Designing a nanobody against a PAS domain-containing protein

An arginine on a strand, able to offer charge, hydrogen bonds and a long packing surface, marks this site on a PAS domain-containing protein from Nocardiaceae. A helical face and nearby loops complete the site. All structures and binding effects described here are computed, and none has been measured.

Target sequence: MRSDRATTLHDGSGALAFYNSACSNLLGYDSGELALLGSSAVLHPADTEALADATARAYAALDGSADARLRLVHKDGGAVEVDLELSRVQVGDRRYLLVESTPVAPAA

Starting nanobody: EVQLVESGGGQVETGGSLRLSCQASGSVSDIDFVAWFRQRPGKEREFVATIYVATGSITYGSSVKGRFTISRDNAKSTVYLQMNSLKPEDTAVYYCYAELTSGDSWGQGTQVTVSS

Computed backbone of the complex, before any changes:
């Protein structure tokens, strides 16, 4: 079984530079809509501090990575709990923050 | 190579104020993102505040929200952390981390001591 991870790249200003179709599938947005919204628009408002903490840790970490569990908001308004893996990466001559999101399975 | 110069630390009494600064020097480069961290005695490093400089998007840690203010002076390539209503639990080494267009850098850390 394959698992496509929702993946975004953010430049040094925080602007969304790339997202894949798994992001659209996870959150229910059409192609192009996520590019206009940016990552902060789909973040659950209670988790602003959690994302800022994870972002700061990823930038500052010696290995350039950090993890967090937080919630994103589906286009229909529902919360989607995810595990984020954040990494500083080099693509060509530019540095980015790579963010990979995996849905958290509901508790039994 | 770019260096970050931190300044403004020191000792104050409870209720006092300090202003930390984090200035990029060396090669000319714009600051894209700054994170302030602190490490309290015997504790893990924790984030204090972040700013994306181009947008002015700011987030504070809950333990400092309402008391600390991050700001910037783009003409001087400097980010400030104004710390008001200081408490003994704010005693820590404070570090700035900056992501610049030319690379990333850390400050060496500055001690803040708040006496009771």
């Amino acid at each position: 079984m394959r698992s496509d991870r929702a993946t975004t790249l953010h430049d040094g200003s925080g602007a969304l530079a790339f997202y894949n179709s798994a992001c659209s599938n996870l959150l229910g947005y059409d192609s192009g809509e996520l590019a206009l919204l940016g990552s902060s628009a789909v973040l659950h408002p209670a988790d602003t501090e959690a994302l800022a903490d994870a972002t700061a840790r990823a930038y500052a970490a010696l290995d350039g990575s950090a993890d967090a569990r937080l919630r994103l908001v589906h286009k229909d308004g529902g919360a989607v709990e995810v595990d984020l893996e954040l990494s500083r990466v080099q693509v060509g001559d530019r540095r980015y923050l790579l963010v990979e999101s995996t849905p958290v399975a509901p508790a039994a | 190579e770019v260096q970050l110069v931190e300044s403004g630390g020191g000792q104050v009494e409870t209720g006092g104020s300090l202003r930390l600064s984090c200035q990029a020097s060396g090669s000319v480069s714009d600051i894209d993102f700054v994170a302030w961290f602190r490490q309290r005695p015997g504790k893990e490093r924790e984030f204090v505040a972040t700013i994306y400089v181009a947008t002015g998007s700011i987030t504070y840690g809950s333990s400092v929200k309402g008391r600390f203010t991050i700001s910037r002076d783009n003409a001087k390539s400097t980010v400030y952390l104004q710390m008001n209503s200081l408490k003994p639990e704010d005693t820590a080494v404070y570090y700035c981390y900056a992501e610049l267009t030319s690379g990333d850098s850390w400050g060496q850390g500055t001690q803040v001591t708040v006496s009771s």

Numbering is sequential along each chain, not by an antibody scheme. The arginine is target R95, and the helical face spans T48 to A60. Each trial mutates the incumbent, the best design so far, which stays unless a variant outranks it.

Problem 1. How does T59Q in the nanobody's CDR2 fare?

Solution. It ranks worse. Threonine lies against target T48 and A52, whereas the glutamine variant cannot be placed reliably. A compact side chain may fit more easily in this background.

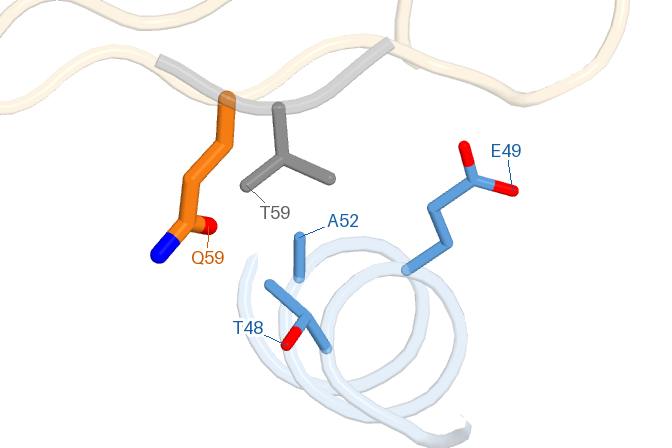
T59Q beside target T48, E49 and A52, with the old side chain gray, the new one orange and target residues blue. Dashes in these pictures mark polar contacts in a single prediction; a bond that most other predictions lack is treated as absent in the text.

Problem 2. What does Y52M in CDR2 do?

Solution. Predicted affinity falls. Tyrosine covers target loop residues S13 and G14, and the variant's binding mode is uncertain. Flexible methionine may replace a flat ring poorly there.

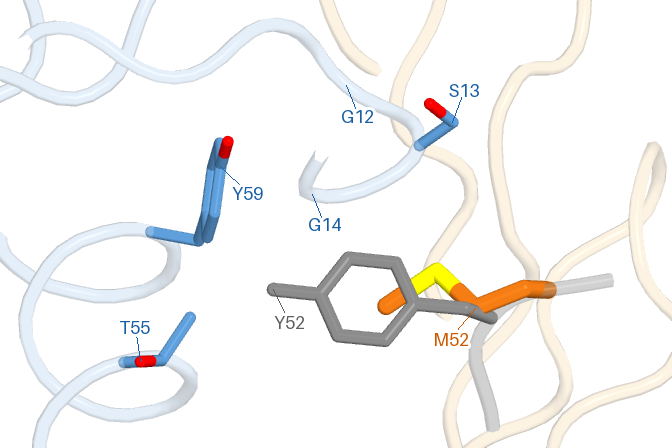
Y52M with target G12, S13, G14, T55 and Y59.

Problem 3. What follows from A54T in CDR2 with Y97L and G103W in CDR3?

Solution. The variant is predicted to bind worse, with no dependable pose. Binder A54 and G103 only graze the target, but Y97 contacts target Y59 and A60 and hydrogen-bonds to R88 and the Y59 backbone. Leucine cannot supply those bonds, though its effect is not isolated.

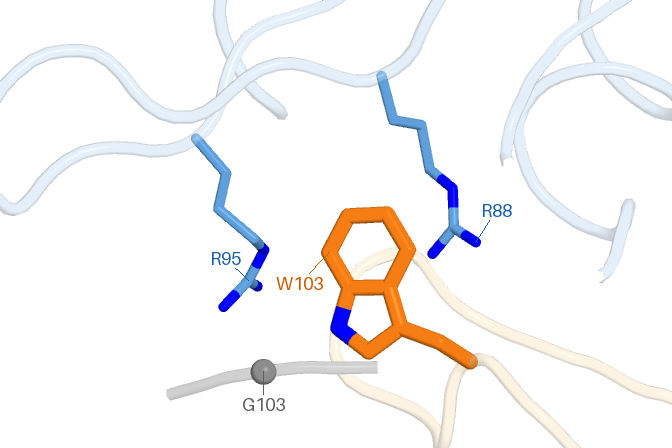
G103W, overlaid on the earlier pose, near target R88 and R95.

Problem 4. How do F33Q and A35I in CDR1 fare with L100D in CDR3?

Solution. They score below the incumbent. Binder F33 rests on target T55, A56 and Y59, A35 meets target A56, and the L100 backbone bonds to target R95. The new contacts are uncertain, but lost aromatic packing or crowding could contribute.

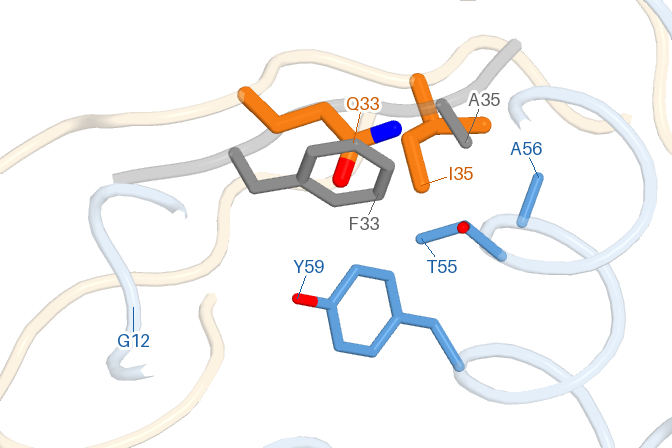
F33Q and A35I with target G12, T55, A56 and Y59.

Problem 5. What about E99L in CDR3?

Solution. Predicted affinity is lower. Glutamate lies against target Y59 and forms a salt bridge with R95, while the leucine variant has no reliable placement. A polar group may suit this neighbor of arginine better.

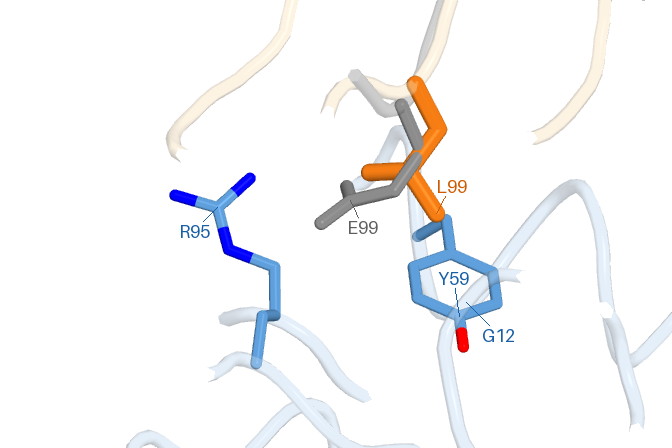
E99L with target G12, Y59 and R95.

Problem 6. How does T59F compare?

Solution. This ranks worse. Threonine's fit against target T48 and A52 gives way to an uncertain pose, perhaps because the ring is too bulky.

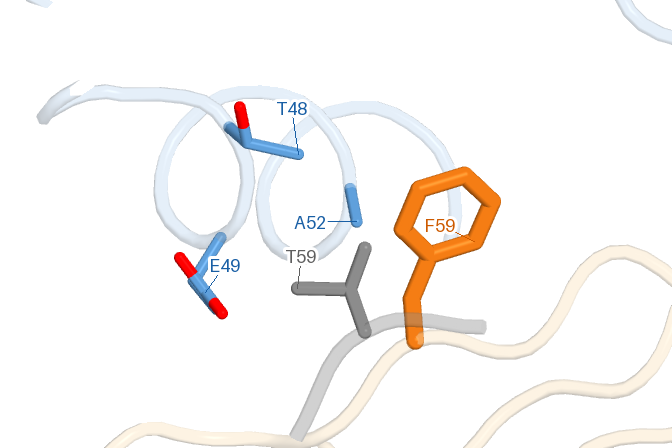
T59F with target T48, E49 and A52.

Problem 7. What happens when T59Q joins E99S and S102T in CDR3?

Solution. Predicted affinity rises, and all three enter the incumbent. Binder Q59 keeps contact with target A52, S99 hydrogen-bonds to target R95 in place of the salt bridge, and T102 brushes target Q90, D93 and R95.

In the framework, F47 gains target A56 and K65 gains a salt bridge to target E49, while S62 loses its bond to E49. Binder F33 and Y52 lose target T55 and G14, respectively. Since T59Q alone ranks worse, the gain probably depends on one or both CDR3 mutations.

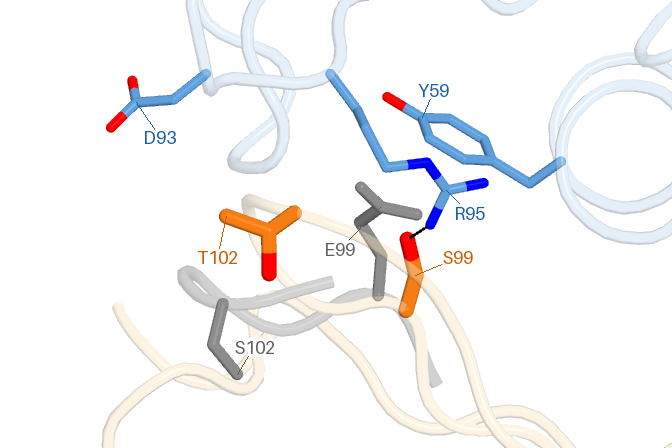
E99S and S102T with target Y59, D93 and R95.

Problem 8. What does Y97Q do?

Solution. It is predicted to bind far worse and cannot be positioned with confidence. Tyrosine both presses against target Y59 and bonds to its backbone. Glutamine can also donate hydrogen bonds, so the ring's shape and reach probably matter.

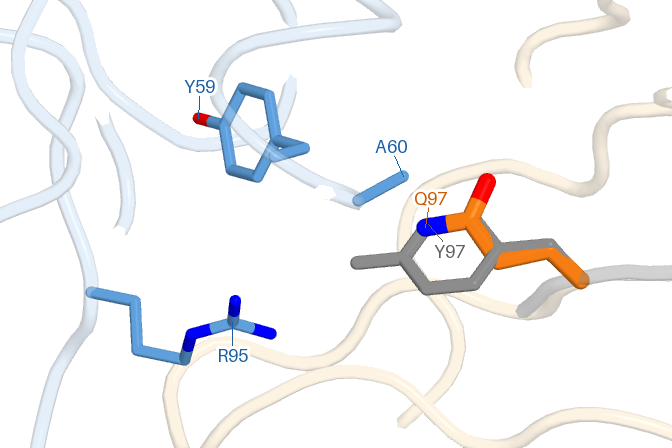
Y97Q, overlaid on the earlier pose, with target Y59, A60 and R95.

Problem 9. How does T102D fare?

Solution. It scores above the incumbent and is kept. Threonine skims target Q90, D93 and R95, and aspartate skims only the last two. These contacts explain little, though attraction to the arginine is plausible.

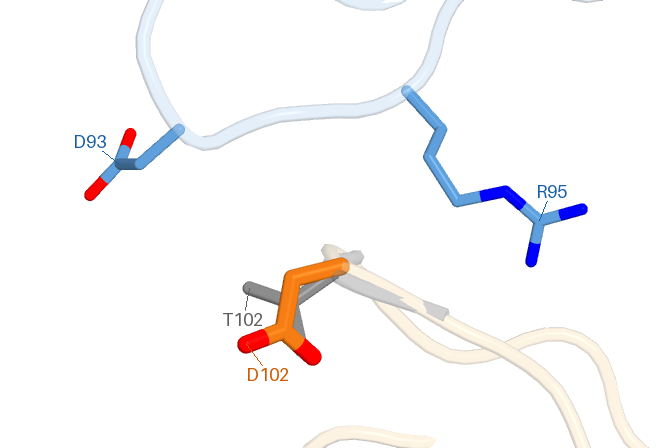
T102D with target D93 and R95.

Problem 10. What comes of D32N in CDR1 with S99T and D104T in CDR3?

Solution. Predicted affinity falls sharply, leaving the pose uncertain. In the incumbent, D32 meets target G12, while S99 hydrogen-bonds to target R95 and D104 forms a salt bridge with it. Removing that charge pair is a likely cause, though not an isolated one.

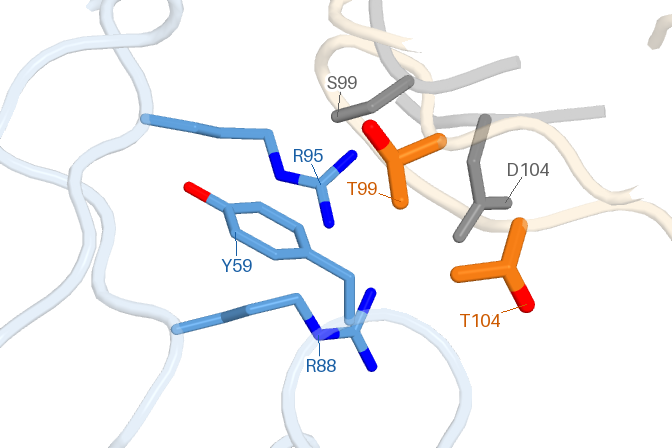
D104T and S99T with target Y59, R88 and R95.

Problem 11. What about G103D?

Solution. The variant ranks far worse. Glycine and aspartate both make a backbone hydrogen bond to target R95, so the contacts do not explain the drop.

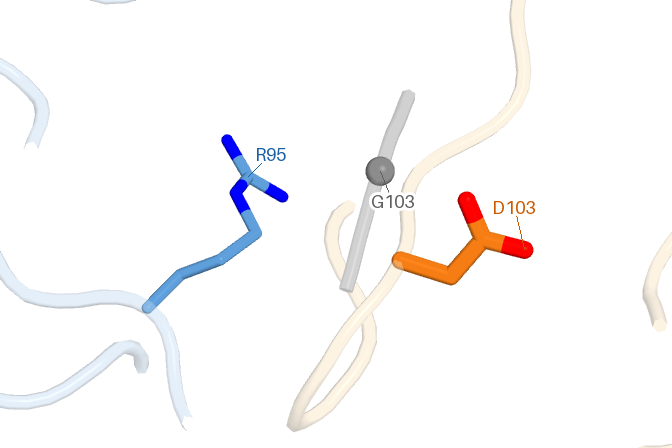
G103D beside target R95.

Problem 12. How does Y52Q fare with S99Y and T101K in CDR3?

Solution. Predicted affinity is much lower, and no trustworthy pose emerges. Binder Y52 normally meets target S13, and S99 bonds to target R95. Binder T101 lies against target R94 and pairs backbone to backbone with R95. Added bulk, or lysine's charge beside two arginines, may disturb this arrangement.

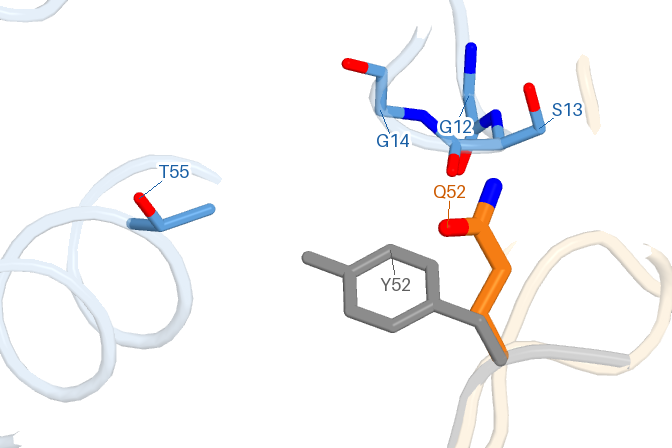
Y52Q, overlaid on the earlier pose, with target G12, S13, G14 and T55.

Problem 13. What do Q59S, L100M and G103D do together?

Solution. The combination is predicted to bind better and becomes the incumbent. Glutamine's packing against target A52 gives way to light serine contacts with T48, E49 and A52. Binder position 100 still grazes target R95, and 103 keeps its backbone bond. The contacts offer no clear cause, but the effect of G103D appears to depend on its partners.

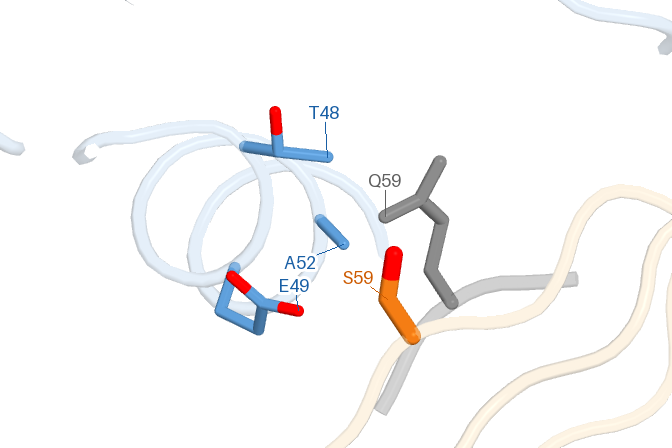
Q59S with target T48, E49 and A52.

Problem 14. How do S59T, S99L and T101I compare?

Solution. They score far below the incumbent. Packing increases, with binder T59 against target T48, E49 and A52, L99 against target Y59 and R95, and added contacts from binder F33 and Y52. However, position 101 loses its backbone bond to target R95, K65 its salt bridge to target E49, and F47 its contact with target A56. The extra packing apparently cannot repay these losses.

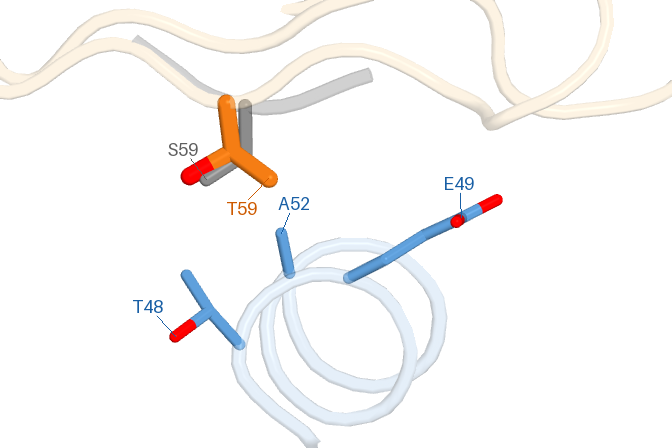
S59T with target T48, E49 and A52.

Problem 15. What follows from S99E, M100L and D103G?

Solution. Restoring these starting residues ranks far worse. In the incumbent, S99 and M100 lightly touch target R95 and the D103 backbone bonds to it, but the variant's contacts are unresolved. Glutamate may be too long, or too acidic near binder D102.

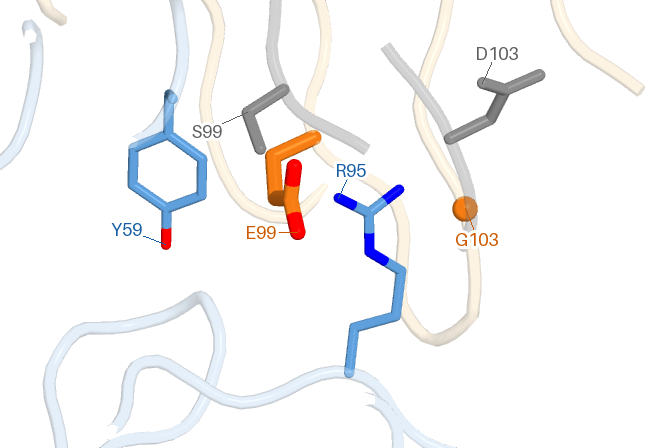
S99E and D103G with target Y59 and R95.

Problem 16. What about F33Y, T101V and D102A?

Solution. Predicted affinity falls steeply, without a reliable pose. Beforehand, binder F33 meets target Y59, T101 engages target R94 and R95, and D102 skims target D93 and R95. Valine keeps threonine's shape without its hydroxyl, but the added ring hydroxyl or the lost charge could equally be responsible.

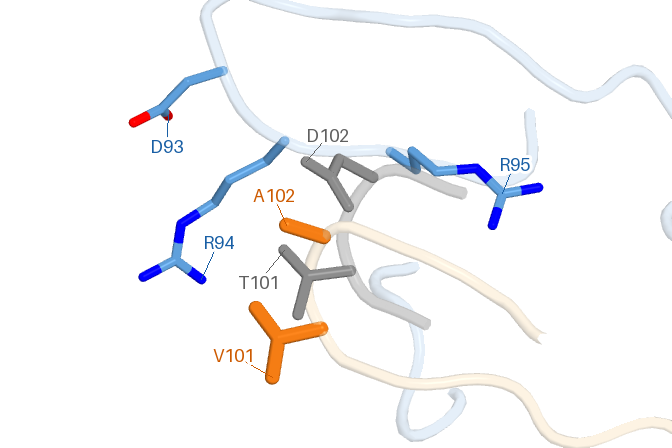
T101V and D102A with target D93, R94 and R95.

Problem 17. How do Y52L, S99E and T101W fare?

Solution. The variant is predicted to bind much worse, and its placement is uncertain. It removes the ring from target S13, lengthens a side chain near target Y59 and R95, and replaces the threonine at target R94 with bulky tryptophan. Any of these could contribute.

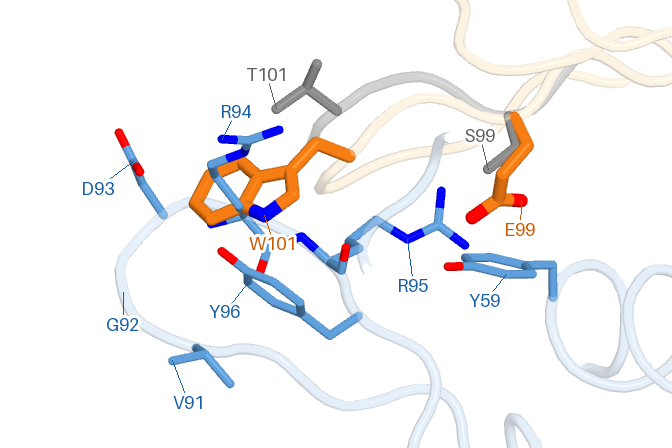
T101W and S99E, overlaid on the earlier pose, with target Y59 and V91 through Y96.

The best design comes from trial 13 and ranks far better than the start. It carries T59S, E99S, L100M, S102D and G103D.

Final nanobody: EVQLVESGGGQVETGGSLRLSCQASGSVSDIDFVAWFRQRPGKEREFVATIYVATGSISYGSSVKGRFTISRDNAKSTVYLQMNSLKPEDTAVYYCYASMTDDDSWGQGTQVTVSS

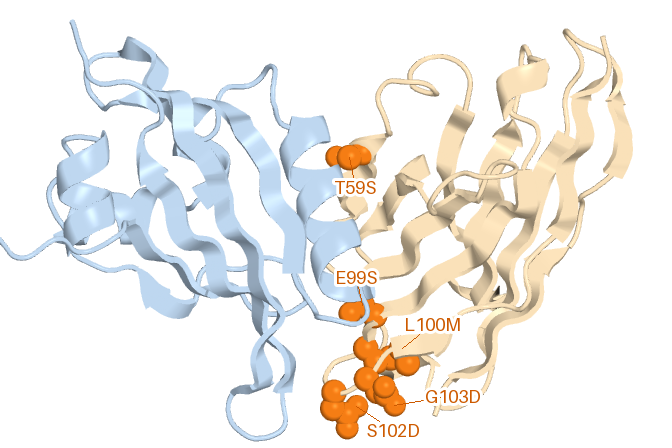
The final complex, with the target pale blue, the binder pale orange and side chains that differ from the start as orange spheres.

The predictions favor aromatic cover for the target helix. In the confidently modelled final interface, binder F33, F37, F47, Y97 and W106 together cover target D53, A56, Y59 and A60, with Y97 also bonding to the Y59 backbone. Binder D32 and Y52 meet target G12 and S13, and positively charged K65 pairs with target E49.

Around target R95, they favor a polar, acidic CDR3, with backbone bonds from T101 and D103, a salt bridge from D104 and aspartate at 102. Small serines at binder 59 and 99 belong to the best combination, although neither is tested alone.

They disfavor replacing the tyrosines at binder 52 and 97, placing phenylalanine at 59 or leucine at 99, and trading polar bonds for extra packing. Every combination that replaces binder T101 ranks far worse, and G103D is favored only alongside Q59S and L100M.